This site on aminodeoxychorismate synthase poses an awkward chemical problem. Much of it is loop and helix end, where small side chains and exposed backbone lie among acidic groups and scattered hydrophobic patches. A binder, here a nanobody, has to fit that surface while replacing the hydrogen bonds it makes with water.

Target sequence: MSARILVVDNYDSFVFNLVQYLYQLGAECEVRRNDEVEPAHAQDGFDGVLLSPGPGTPEEAGVCVEMVKHCAATGVPVFGVCLGMQSMAVAYGGVVGRAPELLHGKTSLVAHEGGGVFHGLPSPFTATRYHSLAVEPEGWPDELEMTAWTNRPDGRGRIAMGLRHRDLPVEGVQFHPESVLTEWGHRMLANWLVSCGDTGAVERSAGLAPVVGKAGE

Starting nanobody: QVQLVESGGGLVQPGGSLRLSCAASGRIADIYAMNWVRQPPGKGLEWVSGIGYTPDYITYADSVEGRFTIIRDNDKKMVYLQMTSLKTEDTAVYYCAKGPLKGRLDRLDYEGQGTQVTVSS

Predicted starting complex, target first:
Amino acid sequence: MSARILVVDNYDSFVFNLVQYLYQLGAECEVRRNDEVEPAHAQDGFDGVLLSPGPGTPEEAGVCVEMVKHCAATGVPVFGVCLGMQSMAVAYGGVVGRAPELLHGKTSLVAHEGGGVFHGLPSPFTATRYHSLAVEPEGWPDELEMTAWTNRPDGRGRIAMGLRHRDLPVEGVQFHPESVLTEWGHRMLANWLVSCGDTGAVERSAGLAPVVGKAGE
Amino acid sequence: QVQLVESGGGLVQPGGSLRLSCAASGRIADIYAMNWVRQPPGKGLEWVSGIGYTPDYITYADSVEGRFTIIRDNDKKMVYLQMTSLKTEDTAVYYCAKGPLKGRLDRLDYEGQGTQVTVSS
């Protein structure tokens, strides 16, 4: 049974790559800009809400922080990508600041312990690194667990690459599952669609991969 | 292991009251959003009321608003439906179900046998 997903578009130039991945997994999507949707819209027959990447800060991302709070309170699964993950941290009192500038290149190795969307994935795996902001480990909210990270090359800790609420269906990733540079993007989104009630999504993800050889990625 | 057990149904006259209970086992997080759903005789499922993890989010179907009160006690892992001013139209098997408030009825998790409410003179 396919999931119906509300996609909150944070004016992301590539939001339709996420939509295409969800479509390939069998989901149906409605896309609404972050300033053209209210939190209660999540109650209009959707199985889950996805908060897209986008420019700027969570405080500038329209409805996103309030949408996280509404979905958490009403039991609607919500998934955040990049800016969407940062909006989840802010919703629980976390701090978003500048990402450490010690990292070079377009990708990072992401480590995890198989929780949430990382179920069944190898650790580590390669993912994009396009973000200038990150959720700070100091003052990390008690309600959220860090589900994935990359180690700082200076040995001074971790950069958060994934989080989830310990109890509620709130989860996000800092990288871009929809990027050709991210391994296992379809599987991670399929793992989330299972939490939205689509128990067949993981099976449908088998054999899906980014289109190799496209210009610009 | 049974995760949800409904109880408190019975035979009552129109205008009467009943309190339904839903006992949950396991972690409280597994029942973070809870719904009451009913099935009248010979009809499909009908959503009645829902309550979020915090009591700030409570919703009712128009047909029961003002007569029914949903309550949760997280310490006891209980959700209740206090029903008053009962009508013959309220006759149904009542189920508690976990899942999104006002979500699609086929997406909710039904774990119990339900409890019969019969409103008859």
């Amino acid at each position: 049974m396919s999931a119906r997903i509300l996609v909150v578009d944070n004016y992301d130039s590539f939001v339709f790559n996420l939509v295409q991945y969800l479509y390939q997994l069998g989901a149906e999507c409605e896309v609404r800009r972050n300033d053209e949707v209210e939190p209660a819209h999540a109650q209009d027959g959707f199985d889950g809400v996805l908060l897209s990447p986008g420019p700027g800060t969570p405080e500038e991302a329209g409805v996103c922080v309030e949408m996280v709070k509404h979905c958490a309170a009403t039991g609607v699964p919500v998934f955040g990508v990049c800016l969407g993950m940062q909006s989840m941290a802010v919703a629980y009192g976390g701090v978003v600041g500048r990402a450490p500038e010690l990292l070079h290149g377009k990708t990072s190795l992401v480590a995890h312990e198989g929780g949430g969307v990382f179920h069944g994935l190898p650790s580590p795996f390669t993912a994009t690194r396009y973000h200038s902001l990150a959720v700070e480990p100091e003052g990390w909210p008690d309600e959220l667990e860090m589900t994935a990270w990359t180690n700082r090359p200076d040995g001074r800790g971790r950069i958060a690459m994934g989080l989830r609420h310990r109890d509620l269906p709130v989860e996000g990733v800092q990288f871009h599952p929809e990027s050709v540079l991210t391994e296992w993007g379809h599987r991670m989104l399929a793992n989330w669609l299972v939490s939205c009630g689509d128990t067949g999504a993981v099976e449908r993800s088998a054999g899906l991969a980014p289109v190799v050889g496209k210009a610009g990625e | 292991q049974v995760q949800l057990v409904e109880s408190g149904g019975g035979l009552v006259q129109p205008g009467g009251s009943l309190r339904l209970s839903c006992a949950a086992s396991g972690r409280i997080a597994d029942i973070y959003a809870m719904n009451w759903v009913r099935q009248p005789p010979g009809k499909g499922l009908e959503w009645v009321s829902g309550i979020g993890y915090t009591p700030d989010y409570i919703t009712y179907a128009d047909s029961v608003e003002g007569r029914f009160t949903i309550i949760r006690d997280n310490d006891k892992k209980m959700v209740y439906l206090q029903m008053t001013s009962l009508k013959t139209e309220d006759t149904a098997v009542y189920y508690c179900a976990k899942g999104p408030l006002k979500g699609r009825l086929d997406r909710l998790d039904y774990e119990g046998q339900g409890t019969q409410v019969t409103v008859s003179s």

The structures and binding effects described here, however plausible, are computed rather than measured. Numbering runs sequentially along each chain, not by an antibody scheme, and residues belong to the binder unless marked as the target's. Each mutant is built on and compared with the incumbent, the best design so far.

## Mutant 1: position 53

Serine in place of Tyr53 leaves the predicted hold on the target far tighter than that of the starting design. Tyrosine rests against target Leu168, whereas serine forms a backbone-to-backbone hydrogen bond with target Ala73. Nearby, Ile28 and Ile31 settle onto target Asp167, with Ile31 also covering target Leu168, while Ala29 and Tyr32 lose some packing. The smaller residue probably lets the loops seat better. This mutant becomes the incumbent.

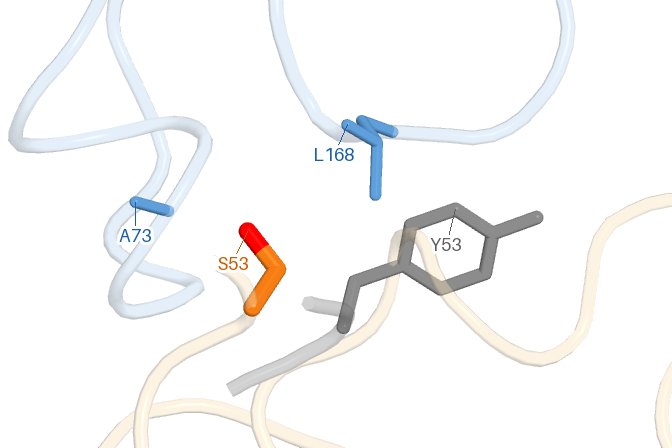
Serine (orange) in place of Tyr53 (gray), with target Ala73 and Leu168 (blue). These views use one predicted model apiece and draw its polar contacts as dashes; only those that persist from model to model count as bonds in the text.

## Mutant 2: positions 32, 33 and 53

For asparagine in place of Tyr32, serine in place of Ala33 and methionine in place of Ser53, the computed effect on binding is unfavorable. Met53 keeps the backbone bond and adds packing, and Ser33 hydrogen-bonds to the backbone of target Thr74. However, positions 31 and 32 both lose target Leu168. That loss may outweigh the gains, though no single mutation can be blamed.

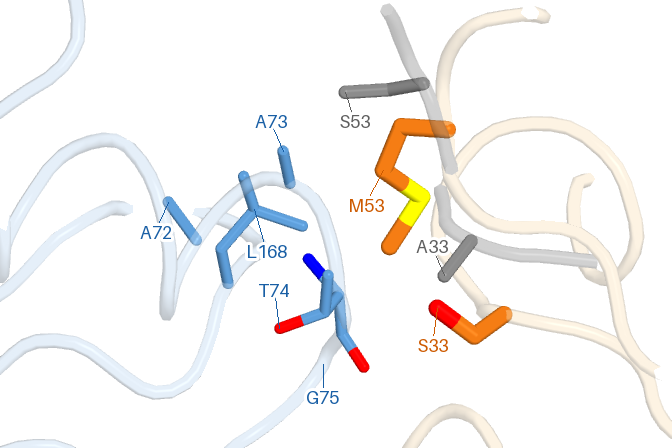
Methionine in place of Ser53 and serine in place of Ala33, with target Ala73, Thr74 and Leu168.

## Mutant 3: positions 28, 33 and 57

With arginine in place of Ile28, valine in place of Ala33 and isoleucine in place of Tyr57, the mutant is predicted to bind far more weakly than the incumbent. Arg28 only grazes target Asp167 despite their opposite charges. Val33 adds contact with target Gly75, but Ile57 loses target His70 and Ala73, plausibly because it lacks the ring's reach.

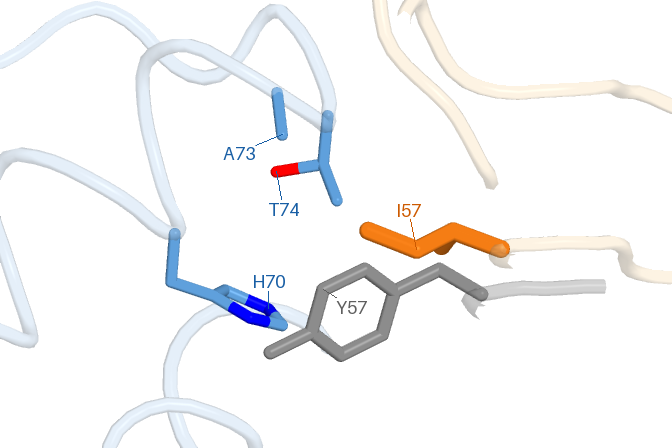
Isoleucine in place of Tyr57, with target His70, Ala73 and Thr74.

## Mutant 4: position 100

Glutamine in place of Pro100 leaves the modelled grip tighter. Proline lies against target Gly75; glutamine keeps that contact, adds target Val76 and hydrogen-bonds to the backbone of target Phe46. A long side chain ending in an amide seems to suit this exposed backbone, to which proline can donate no hydrogen bond. Gln100 is carried forward.

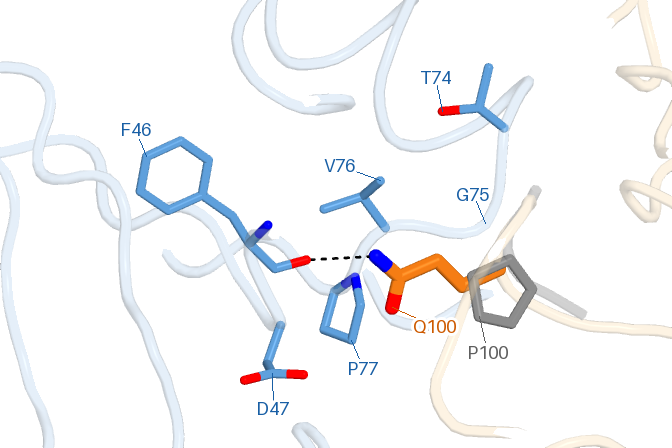
Glutamine in place of Pro100, with target Phe46, Gly75 and Val76.

## Mutant 5: positions 28, 54 and 101

For glycine in place of Ile28, aspartate in place of Thr54 and isoleucine in place of Leu101, the predicted effect is favorable. Gly28 gives up target Asp167, which Tyr32 now touches, and Arg104 gains packing against target Gly197. Position 54 still only brushes target Ala73, and Ile101 retains leucine's backbone bond and packing with target Thr74. These contacts do not reveal which mutation helps. All three pass into the incumbent.

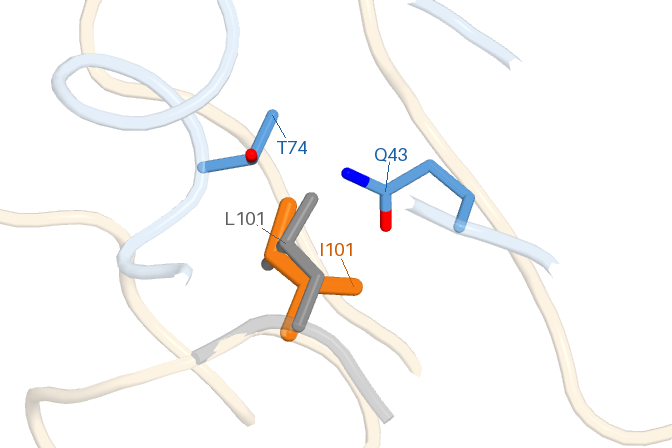
Isoleucine in place of Leu101, with target Gln43 and Thr74.

## Mutant 6: position 99

With leucine in place of Gly99, the mutant is expected to bind more weakly. Neither residue has much contact with the target, but Arg104 loses its hydrogen bond and packing with target Gly197. The cost may be indirect, with the added bulk altering a loop shape that glycine permits.

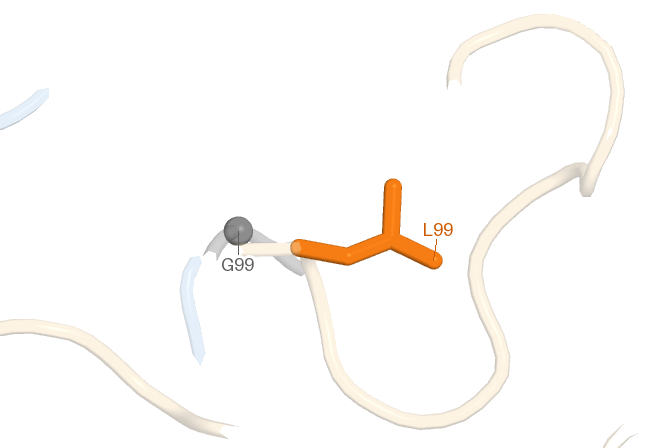
Leucine in place of Gly99, with no target residue near enough to be drawn.

## Mutant 7: position 31

Tryptophan in place of Ile31 leaves the predicted hold looser. Isoleucine touches target Asp167 and Leu168, while tryptophan keeps only the aspartate. The broad, rigid ring apparently fits against the leucine less well than the compact branched chain does.

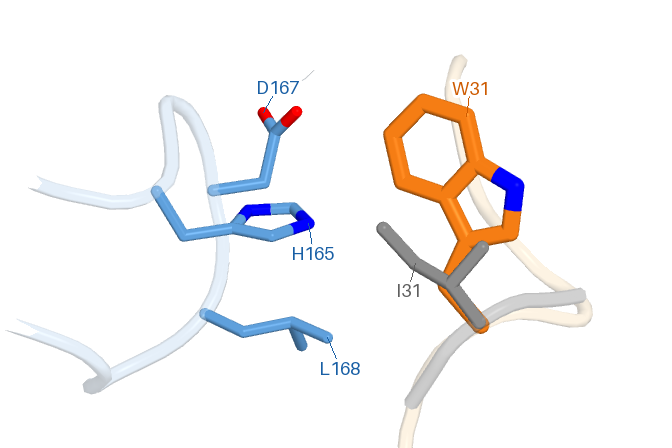
Tryptophan in place of Ile31, with target His165, Asp167 and Leu168.

## Mutant 8: positions 31, 57 and 100

For leucine in place of Ile31, isoleucine in place of Tyr57 and proline in place of Gln100, the computed verdict is unfavorable. Leu31 loses target Leu168, Ile57 loses target Gln43, and Pro100 loses target Phe46 and Val76. Arg104 also sheds its hydrogen bonds to the target backbone. Lys102 gains a salt bridge to target Asp47, but Asp106 brings a like charge near that same residue, perhaps offsetting the gain.

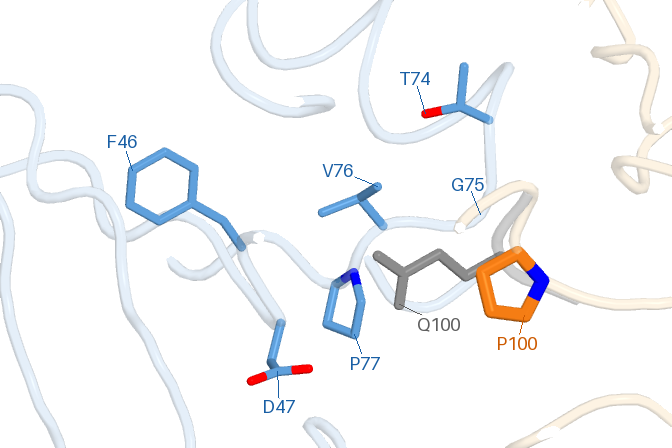
Proline in place of Gln100, with target Phe46, Asp47, Gly75 and Val76.

## Mutant 9: positions 53, 100 and 102

With asparagine in place of Ser53, proline in place of Gln100 and glycine in place of Lys102, predicted binding is far weaker. Asn53 keeps the backbone bond to target Ala73, and Lys102 has no lasting contact to lose. Hydrogen bonds disappear between position 100 and target Phe46, and between Arg104 and target Ser2 and Gly197. New bonds from Arg107 to target Asp47 and Cys196 apparently do not compensate.

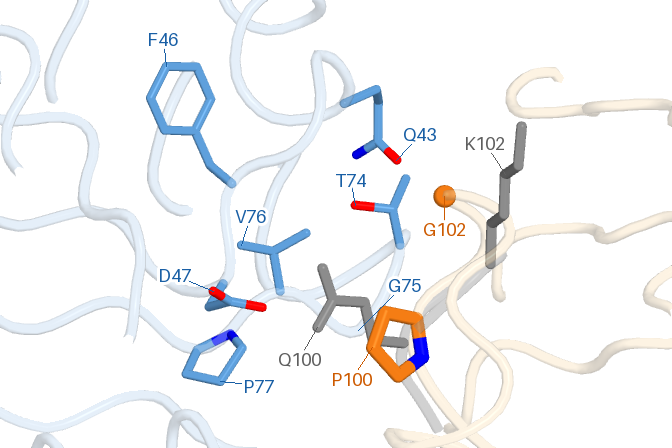
Proline in place of Gln100 and glycine in place of Lys102, with target Gln43, Phe46, Gly75 and Val76.

## Mutant 10: positions 53, 100 and 106

Asparagine in place of Ser53, proline in place of Gln100 and alanine in place of Asp106 leave the modelled hold far looser. Position 106 makes no stable contact in either form. Pro100 preserves the packing against target Gly75 and Val76 but lacks the bond to target Phe46, and Arg104 lets go of target Gly197. The mutations shared with the previous mutant are plausible causes, though neither is isolated here.

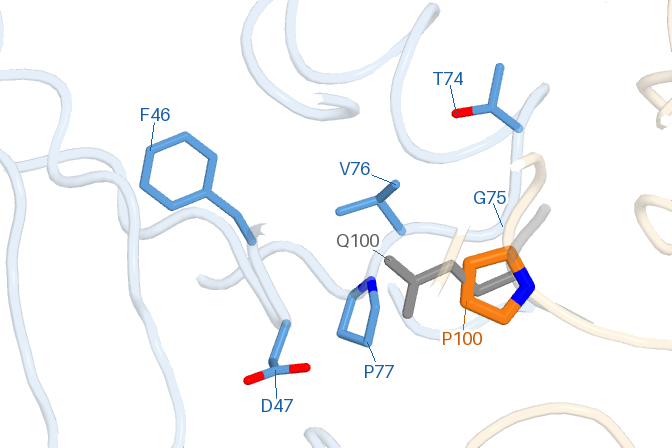
Proline in place of Gln100, with target Phe46, Gly75 and Val76.

## Mutant 11: position 101

For asparagine in place of Ile101, the predicted effect is strongly unfavorable. The backbone bond and packing with target Thr74 both persist, so local contacts do not explain it. An amide may be costly to shield from water where leucine or isoleucine sits comfortably. The loop may also shift, since Gln100 loses its bond to target Phe46.

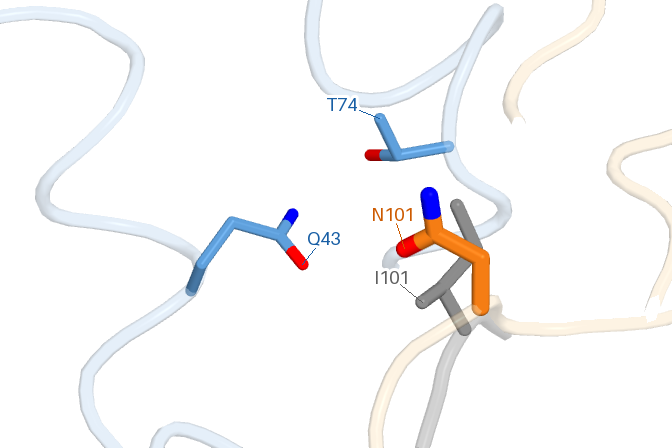
Asparagine in place of Ile101, with target Gln43 and Thr74.

## Mutant 12: position 104

With valine in place of Arg104, the mutant is computed to bind far more weakly. Arginine forms a salt bridge with target Asp47, hydrogen-bonds to the backbone of target Ser2 and Gly197, and lies against target Met1 and Gly197. Valine keeps none of this, presumably lacking both the reach and the charged tip. Arg107 picks up a salt bridge to target Asp47 without rescuing the mutant.

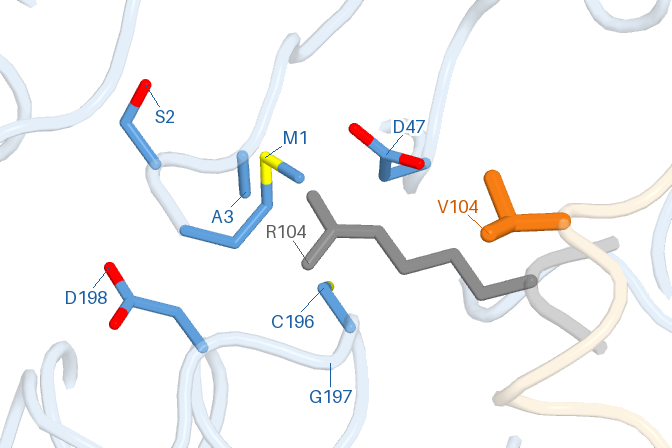
Valine in place of Arg104, with target Met1, Ser2, Asp47 and Gly197.

## Mutant 13: position 57

Asparagine in place of Tyr57 leaves the expected grip looser. Tyrosine spans target Gln43, His70 and Thr74, whereas asparagine reaches only the threonine. The ring's coverage seems to be worth more than the hydrogen bond that Tyr32 gains to the backbone of target Asp167.

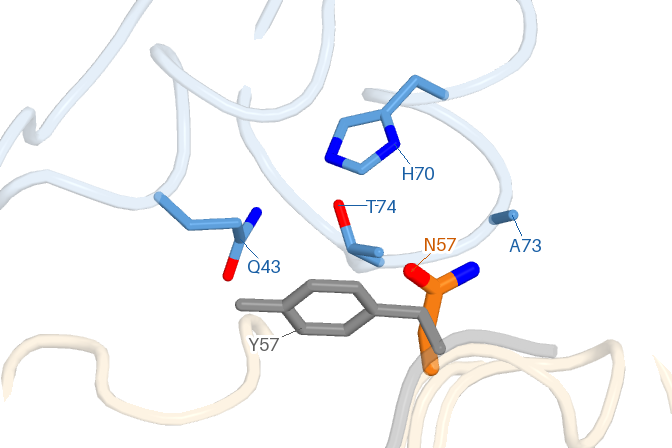
Asparagine in place of Tyr57, with target Gln43, His70 and Thr74.

## Mutant 14: positions 52, 54 and 57

For valine in place of Gly52, isoleucine in place of Asp54 and histidine in place of Tyr57, the prediction is strongly unfavorable. In the incumbent, Gly52 and Asp54 merely skim target Ala73, while Tyr57 packs broadly. The mutant cannot be placed reliably on the target, so its contacts are unknown and offer no explanation.

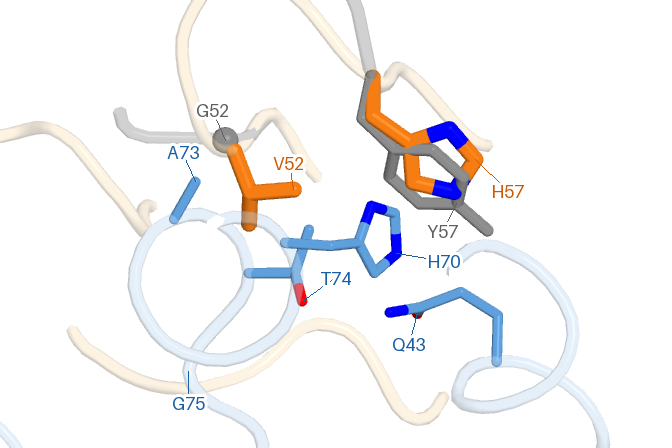
Histidine in place of Tyr57 and valine in place of Gly52, laid onto the incumbent's pose, with target Gln43, His70, Ala73 and Thr74.

## Mutant 15: positions 53, 56 and 100

With tyrosine in place of Ser53, serine in place of Asp56 and proline in place of Gln100, modelled binding is far weaker. Position 56 has no lasting contact either way. Pro100 loses the bond to target Phe46, and Tyr32 comes off target Asp167 and Leu168. Tyr53 keeps the backbone bond to target Ala73 here, which suggests that serine's advantage involves fit as well as that bond.

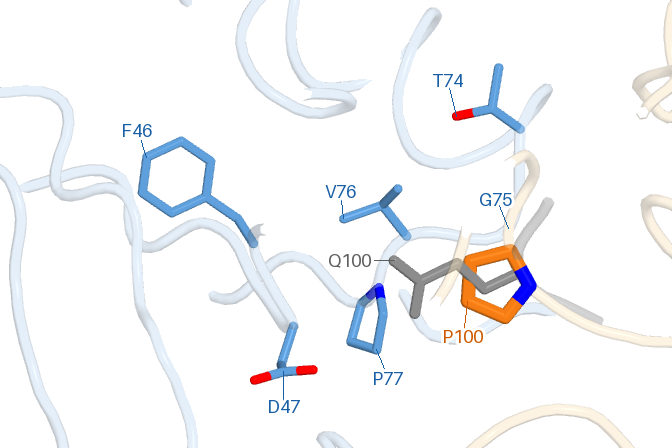
Proline in place of Gln100, with target Phe46, Gly75 and Val76.

## What the target wants

The best design is mutant 5, predicted to bind far better than the start, with a confidently modelled interface. It carries Gly28, Ser53, Asp54, Gln100 and Ile101.

Final sequence: QVQLVESGGGLVQPGGSLRLSCAASGRGADIYAMNWVRQPPGKGLEWVSGIGSDPDYITYADSVEGRFTIIRDNDKKMVYLQMTSLKTEDTAVYYCAKGQIKGRLDRLDYEGQGTQVTVSS

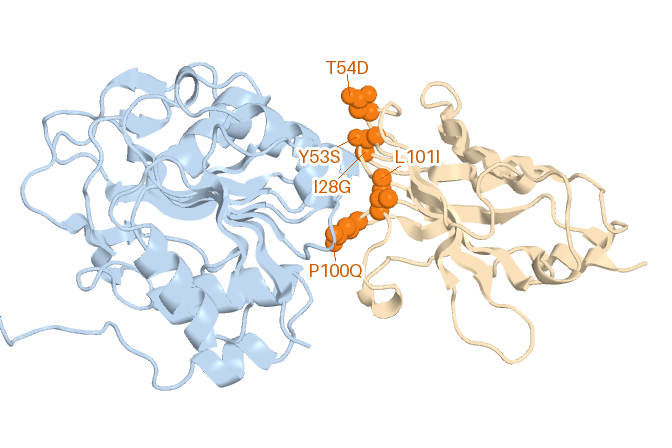
The final complex, with the target in pale blue, the binder in pale orange and the side chains that differ from the start as orange spheres.

The predictions favor a binder that hydrogen-bonds to the target's backbone and packs closely around those bonds. That means a small serine at 53 beside target Ala73, glutamine at 100 reaching target Phe46, and an aliphatic residue at 101 on target Thr74. Arginine at 104 ties together target Ser2, Asp47 and Gly197, and the tyrosine ring at 57 covers target Gln43, His70 and Thr74. Ile31 and Tyr32 cover target Asp167 and Leu168, alongside a salt bridge from Arg27 whose contribution is untested.

The predictions disfavor tryptophan at 31, leucine at 99, a polar amide at 101, proline at 100 and shorter side chains at 57 or 104. Every mutant with a residue larger than serine at 53 also fares worse, though always in company with other mutations. New salt bridges to target Asp47 do not rescue any mutant that loses Arg104's backbone hydrogen bonds.